Minibinder substitutions against a Litoribrevibacter Sel1 repeat protein

A phenylalanine near the N-terminus of the target, a Sel1 repeat family protein from Litoribrevibacter, meets two helices of a 63-residue minibinder at once. All structures here are predicted, and the binding outcomes are computed from their interfaces rather than measured.

Target sequence: MRLFQFCADRGHVLASSVYGHILLFRGVSPWDKKQGVDYLSYAAEQGDAKAAYQMSELISEETFGLQGDEGRIFGYLLMAAKADHLLAQQKLLALVESGSVHRLADMNSTDKAFIKQLQSRHC

Starting binder: MSYYSEQQLEAIADKIIAYAQSGKYTEEEALAKVREFIEETLGEDSDELIREAEDAIYFLFNI

Predicted structure:
């Protein structure tokens, strides 16, 4: 697994997202899995929509040593939704409509406005 | 096992991203362009790099 390693190690955000994905799903060692999560986490924190969405899914499934955490799942979905990830937007709205009051109460006014705007778009 | 230069690998990675992000290609078309570029760049087939390219194209189009 070499193709994207150099670009990812230079901090290329999309390449880090791709390389992290390949390490997780083609890697064979626990070290490959750990690095894959690290590359995806980096890309997500840099604003990559695909990485943020994939992180939310991995935490939700508790795979690759990740522990389930509703706050982290919601946070990554919000990141991906803000970056125009369609599936993340749909899942975020489903969580909001299910009455997850704790997540709404902890949000700043900008994020609340974003969700409100997103709700009007999908209605 | 073949050893490829950093420059060759980076060029291929950059092309994969460019084809996928261009908006000009379907997933299948982007993969065909990538296979052609790999062969041109390396002067040979590489099943390992083609498989990595397939995984990258899948991620870029479907995730």
């Amino acid at each position: 697994m070499r193709l994207f390693q150099f670009c990812a190690d230079r901090g290329h955000v999309l390449a880090s997202s791709v390389y992290g994905h390949i390490l997780l799903f083609r890697g064979v060692s626990p070290w490959d899995k750990k690095q894959g999560v690290d590359y995806l986490s980096y890309a997500a924190e840099q604003g990559d929509a695909k990485a943020a969405y994939q992180m939310s899914e991995l935490i939700s499934e508790e795979t690759f040593g990740l522990q389930g955490d509703e706050g982290r799942i919601f946070g990554y979905l919000l990141m991906a939704a803000k970056a125009d990830h369609l599936l993340a937007q749909q899942k975020l709205l489903a969580l909001v409509e299910s009455g997850s009051v704790h997540r709404l109460a902890d949000m700043n006014s900008t994020d609340k406005a974003f969700i409100k705007q997103l709700q009007s778009r999908h209605c | 096992m073949s050893y490829y230069s950093e420059q060759q690998l980076e060029a291929i990675a950059d092309k994969i991203i460019a084809y996928a992000q261009s908006g000009k290609y379907t997933e299948e078309e982007a993969l065909a362009k990538v296979r052609e570029f790999i062969e041109e760049t390396l002067g040979e087939d590489s099943d390992e790099l083609i498989r990595e390219a397939e995984d990258a194209i899948y991620f870029l189009f479907n995730i």

That residue, target Phe4, touches Ala13, Ile16 and Ile17 in binder helix 1 and Ala56 in helix 3. Each mutant is built from and compared with the template, meaning the best design so far.

The verdict on Y58W+I63V is a predicted gain. In helix 3, Trp58 rests against target His21, which tyrosine only grazed. Terminal Val63 keeps the backbone hydrogen bond to target His85 and adds contact with Lys50. Either bit of extra packing could account for the gain, and this mutant becomes the template.

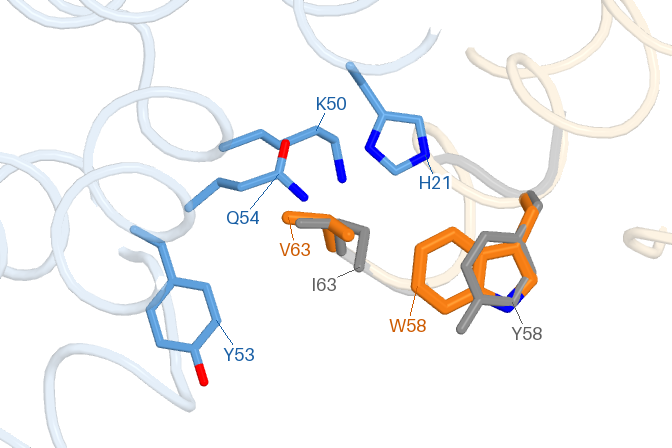
Y58W and I63V, with old side chains gray, new ones orange, and target His21, Lys50, Tyr53 and Gln54 blue. Here and below, any dashes link polar atoms that lie close in one sampled model; only those that persist from model to model count as bonds in the text.

The thing to know about L49R+F59L is that it greatly weakens the predicted interaction. No reliable pose emerges. In the template's helix 3, Leu49 touches target Leu3, and Phe59 lies among target Ser17, Val18, His21, Lys50 and Gln54. Leucine may underfill that pocket, while arginine brings charge to a nonpolar contact.

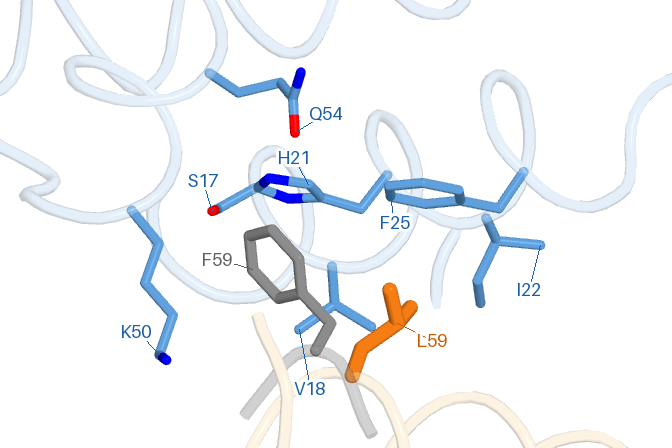
F59L with target Ser17, Val18, His21, Lys50 and Gln54.

Predicted affinity after D14L+A56Y+L60F stands far below the template's, and the binder cannot be placed with confidence. Asp14 only brushed target Cys7, but Ala56 sat against target Phe4, and Leu60 against target Leu14 and Val18. Aromatic rings at those two helix 3 positions may crowd the interface.

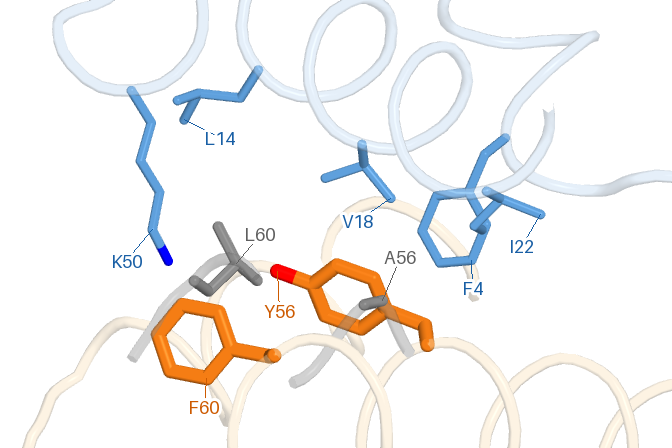
A56Y and L60F with target Phe4, Leu14 and Val18.

The expectation is that A13L+I16V+E52Y+F59Y weakens binding sharply. Leu13 reaches target Cys7 and Tyr59 hydrogen-bonds to target Ser17, but Val16 loses target Leu3 and Phe4, and Tyr52 gives up hydrogen bonds to the target backbone. The salt bridges to target Arg10 also go, so the losses seem to outweigh the new contacts.

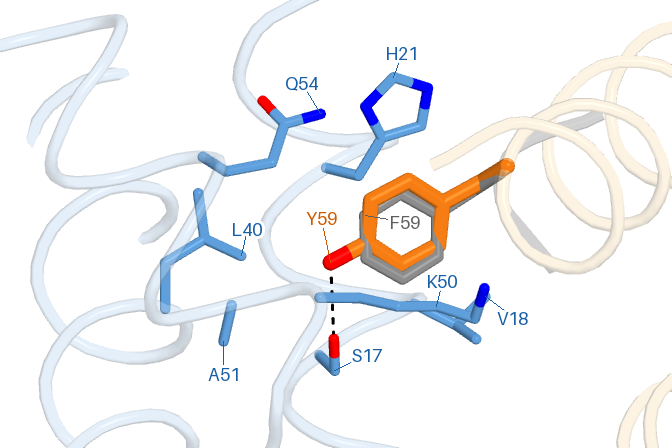
F59Y with target Ser17, Val18, His21, Lys50 and Gln54.

Following E10R+I12V+L49D, the modelled complex shows impaired binding. Binder Glu10 paired with target Arg10, and arginine forfeits both that salt bridge and contact with target Phe6. Val12 still touches target Leu3. Asp49 gains a salt bridge to target Arg2, though its charge beside Leu3 may carry a cost.

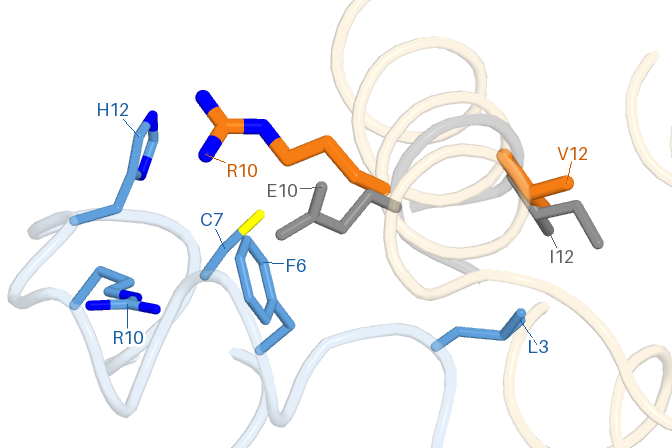
E10R and I12V with target Leu3, Phe6, Cys7 and Arg10.

For E6D+E10A+R51E, the computed verdict is neutral, and the template stays. Both helix 1 salt bridges to target Arg10 disappear, but Asp6 pairs with target Arg2, and Glu51 in helix 3 turns repulsion with target Arg26 into attraction. These changes plausibly cancel.

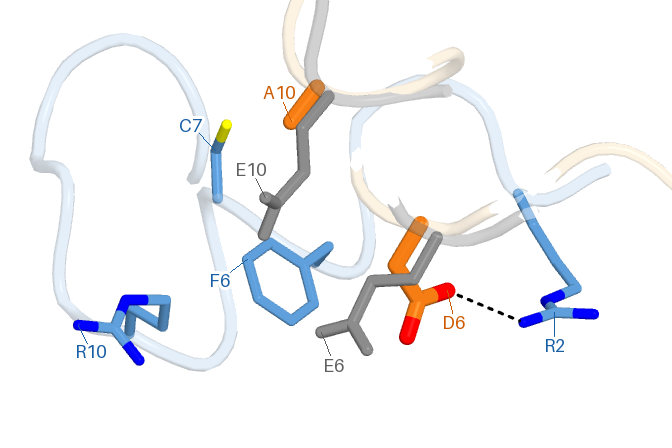
E6D and E10A with target Arg2, Phe6, Cys7 and Arg10.

The main point about Y4Q+E10Q+A13W is a much weaker predicted interaction. Trp13 spreads from target Phe4 onto Cys7, Leu14 and Ala15, while binder Ile17 and Gln21 lose their hold on that patch, as if pushed off by the indole. Gln10 cannot keep the salt bridge to target Arg10, and loop residue Gln4 leaves target Arg2.

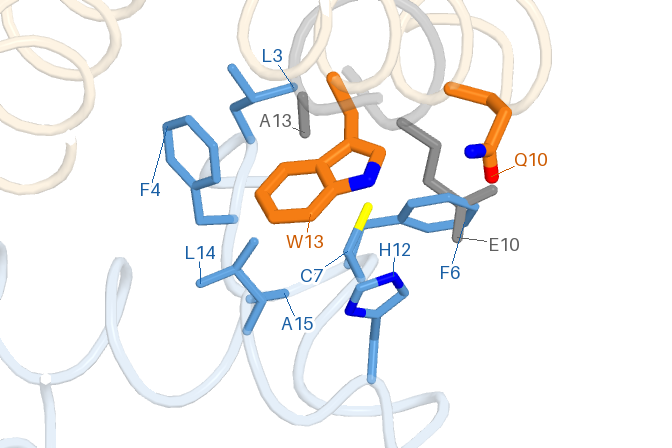
A13W and E10Q with target Phe4, Phe6, Cys7, Leu14 and Ala15.

Modelled affinity after E6D+A13S+I16T+R51Q falls below the template's. Ser13 and Thr16 still touch target Phe4, but their hydroxyls probably suit its nonpolar ring poorly. Thr16 also loses target Leu3, Asp6 lacks the salt bridge to target Arg10, and Gln51 hardly reaches target Arg26.

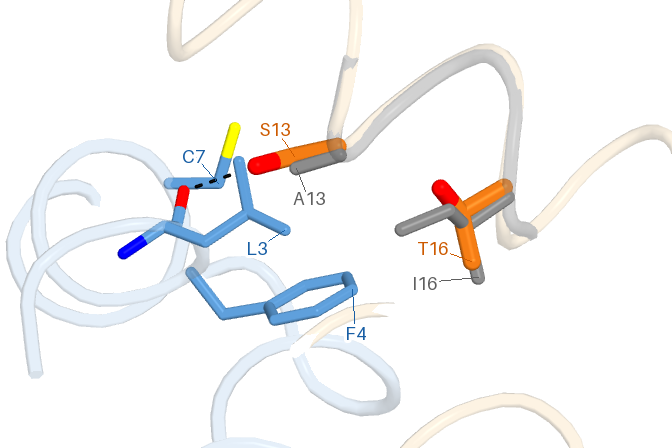
A13S and I16T with target Leu3, Phe4 and Cys7.

I12E+I16V+E54F is expected to weaken binding severely, and it yields no dependable pose. Both isoleucines covered target Leu3, with Ile16 also on Phe4, whereas Glu54 had no lasting contact. Adding charge to this hydrophobic stretch of helix 1 while trimming it is a likely cause.

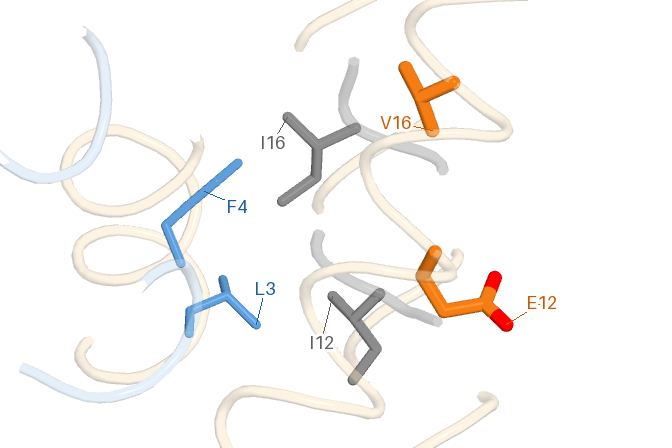
I12E and I16V with target Leu3 and Phe4, the mutant laid onto the template's pose.

With L49E+F59Q+V63Y, the complex shows greatly impaired binding in prediction. Gln59 retains only target Val18 from the pocket that phenylalanine filled, and Glu49 all but leaves target Leu3. Tyr63 reaches target His21 and hydrogen-bonds to Gln54 in place of His85, apparently too little to compensate.

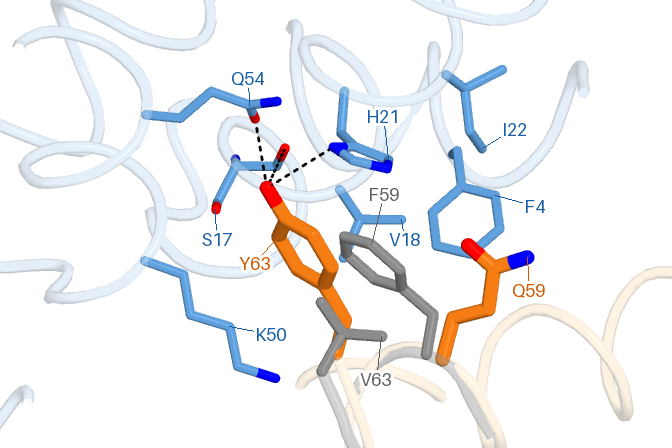
F59Q and V63Y with target Val18, His21, Lys50 and Gln54, the old binder laid onto the new pose.

The verdict on I17A+E52A is a large predicted loss, with no trustworthy pose. Ile17 lay against target Phe4 and Ala15, and Glu52 hydrogen-bonded to the backbone of target Arg2 and Leu3. A methyl group offers neither that reach nor those bonds, so both helices may lose their grip together.

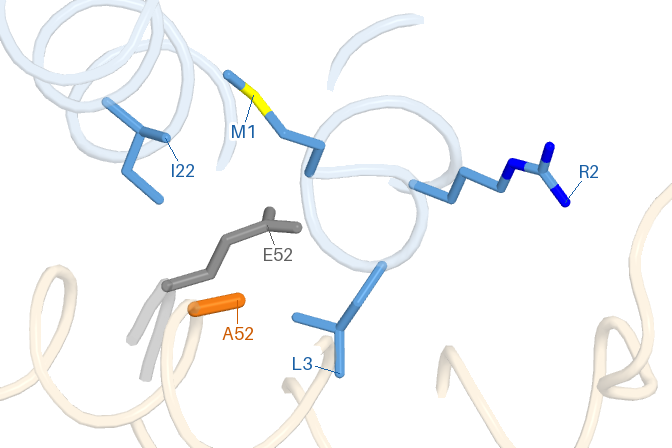
E52A with target Met1, Arg2, Leu3 and Ile22.

The thing to know about L9Y+R51E+E52S is that it leaves the predicted interaction about the same, so it is not carried forward. Ser52 drops the hydrogen bonds to the target backbone. Tyr9 adds contact with target Leu3 and Glu51 forms a salt bridge with target Arg26, which may make up the difference.

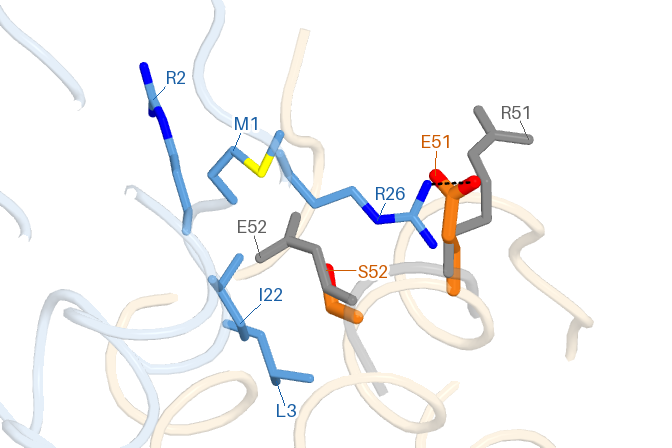
R51E and E52S with target Met1, Arg2, Leu3, Ile22 and Arg26.

Computed affinity after L9P+A13Q+R51F stands below the template's. Gln13 hydrogen-bonds to the backbone of target Phe4, and Phe51 leans on target Arg26. Pro9, however, loses leucine's packing against target Arg2 and Phe6. Proline may also distort helix 1, which would fit the loss of its salt bridges to target Arg10.

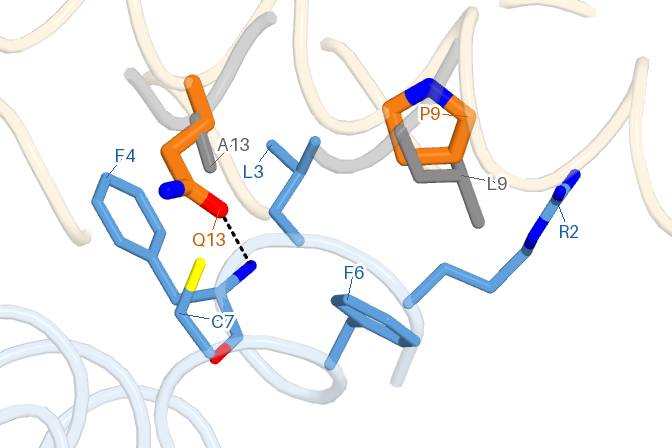
L9P and A13Q with target Arg2, Leu3, Phe4 and Phe6.

The expectation for L9K+E52M is much weaker binding. Met52 still touches target Met1 and Leu3 but makes none of glutamate's hydrogen bonds. Lys9 trades target Arg2 and Phe6 for Leu3, and binder Glu6 loses target Phe6 and Arg10. A positive charge may sit badly near these arginines.

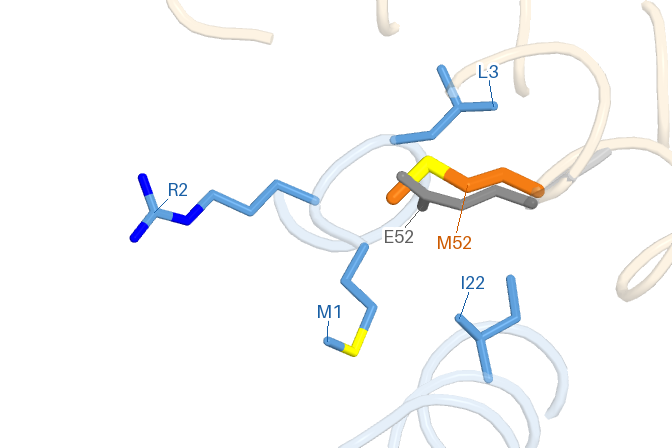
E52M with target Met1, Arg2, Leu3 and Ile22.

Following Y4F+E52T+A56I, modelled binding is heavily impaired and the pose is uncertain. Branched Ile56 may not fit where alanine met target Phe4, and Thr52 may be too short to reach the target backbone. Phenylalanine keeps the ring of binder Tyr4, which lay against target Arg2, but its effect cannot be separated.

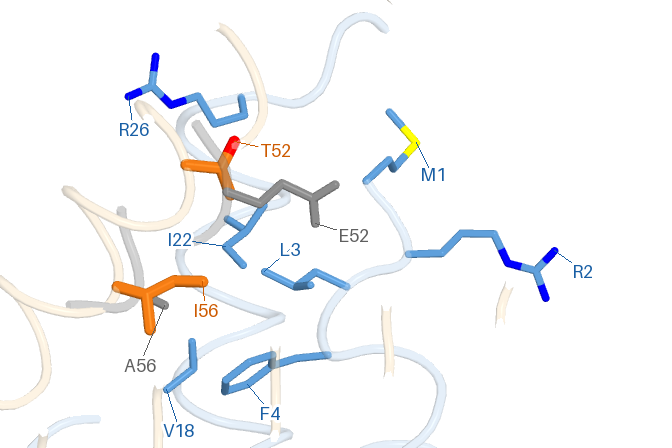
E52T and A56I with target Arg2, Leu3, Phe4 and Ile22.

For Y4H+F59N, the computed verdict is a large loss, again without a reliable pose. Small, polar asparagine probably cannot replace the phenyl ring between target Val18, His21 and Lys50. Histidine may also disturb the loop's contact with target Arg2.

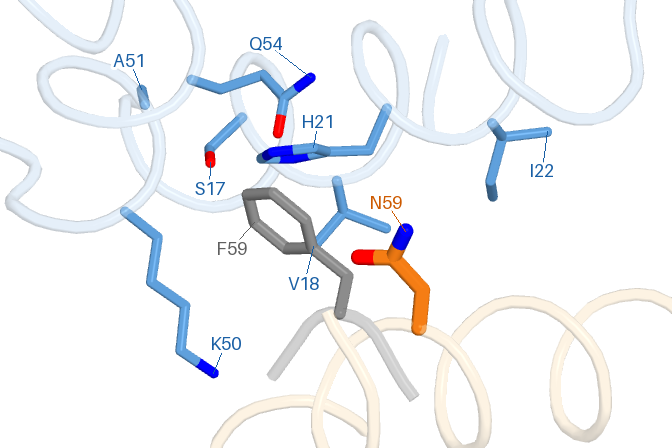
F59N with target Ser17, Val18, His21, Lys50 and Gln54.

The main point about E6N+L49V+E52Q is that it strengthens the predicted interaction, making it the new template. Asn6 swaps the salt bridge with target Arg10 for a hydrogen bond to Arg2, which the backbone of binder Tyr4 now also engages. Val49 stays on target Leu3, and Gln52 keeps glutamate's hydrogen bonds. A neutral amide may be easier to bury there, though some packing is lost elsewhere and the contacts do not settle the cause.

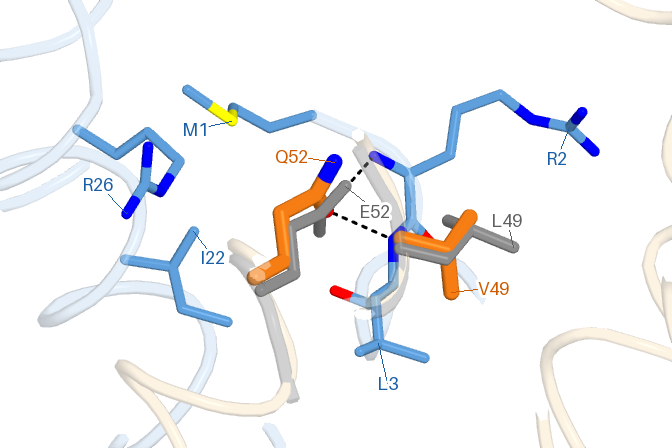
L49V and E52Q with target Met1, Arg2, Leu3 and Ile22.

Predicted affinity after Y3N+D14L+K24L+D55E stands above the template's, and the substitutions are kept. Glu55 preserves aspartate's salt bridge to target Arg26, and its longer side chain also hydrogen-bonds to His21 and packs against His21, Ile22 and Arg26. Binder Leu14 gains a nonpolar contact with target Cys7. Loop residues Asn3 and Leu24 make no lasting contact, so they seem less likely contributors.

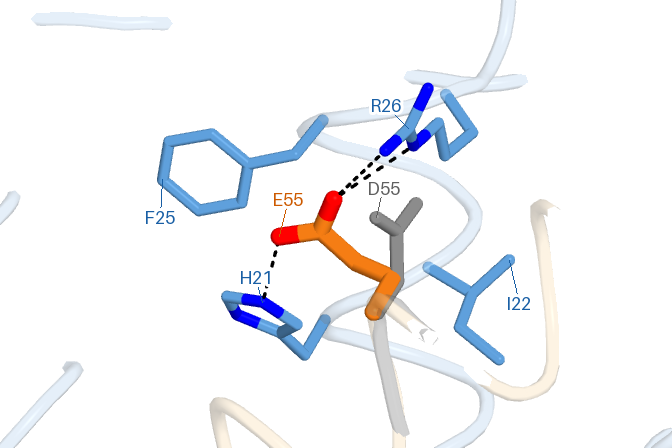
D55E with target His21, Ile22, Phe25 and Arg26.

This mutant is the best design overall and is predicted to bind far better than the start, with a confidently modelled interface. It carries Y3N+E6N+D14L+K24L+L49V+E52Q+D55E+Y58W+I63V.

Final binder: MSNYSNQQLEAIALKIIAYAQSGLYTEEEALAKVREFIEETLGEDSDEVIRQAEEAIWFLFNV

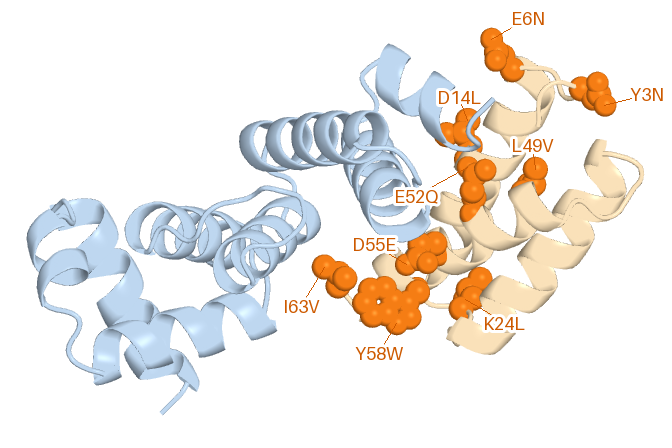
The final complex, with the target pale blue, the binder pale orange and side chains that differ from the start as orange spheres.

Because substitutions always come in groups, the preferences at single positions are inferences. The predictions favor a snug nonpolar cover over target Leu3 and Phe4, with alanine at binder positions 13 and 56, isoleucine at 12, 16 and 17, and valine or leucine at 49. Around target Val18, His21 and Lys50 they favor binder Phe59, flanked by Trp58, Leu60 and Val63. The favored polar contacts are binder Gln52 to the target's N-terminal backbone and Glu55 to target His21 and Arg26. Binder Glu10 suits target Arg10, although that pairing, like the hydrogen bonds from position 52, appears dispensable when other contacts are gained.

The predictions disfavor larger or polar residues at binder position 13, bulk at 56, a shorter side chain at 16, charge at 9, 12 or 49, and proline at 9. They also argue for leaving Phe59 alone, since every mutant that replaces it, even with tyrosine, is predicted to bind far worse.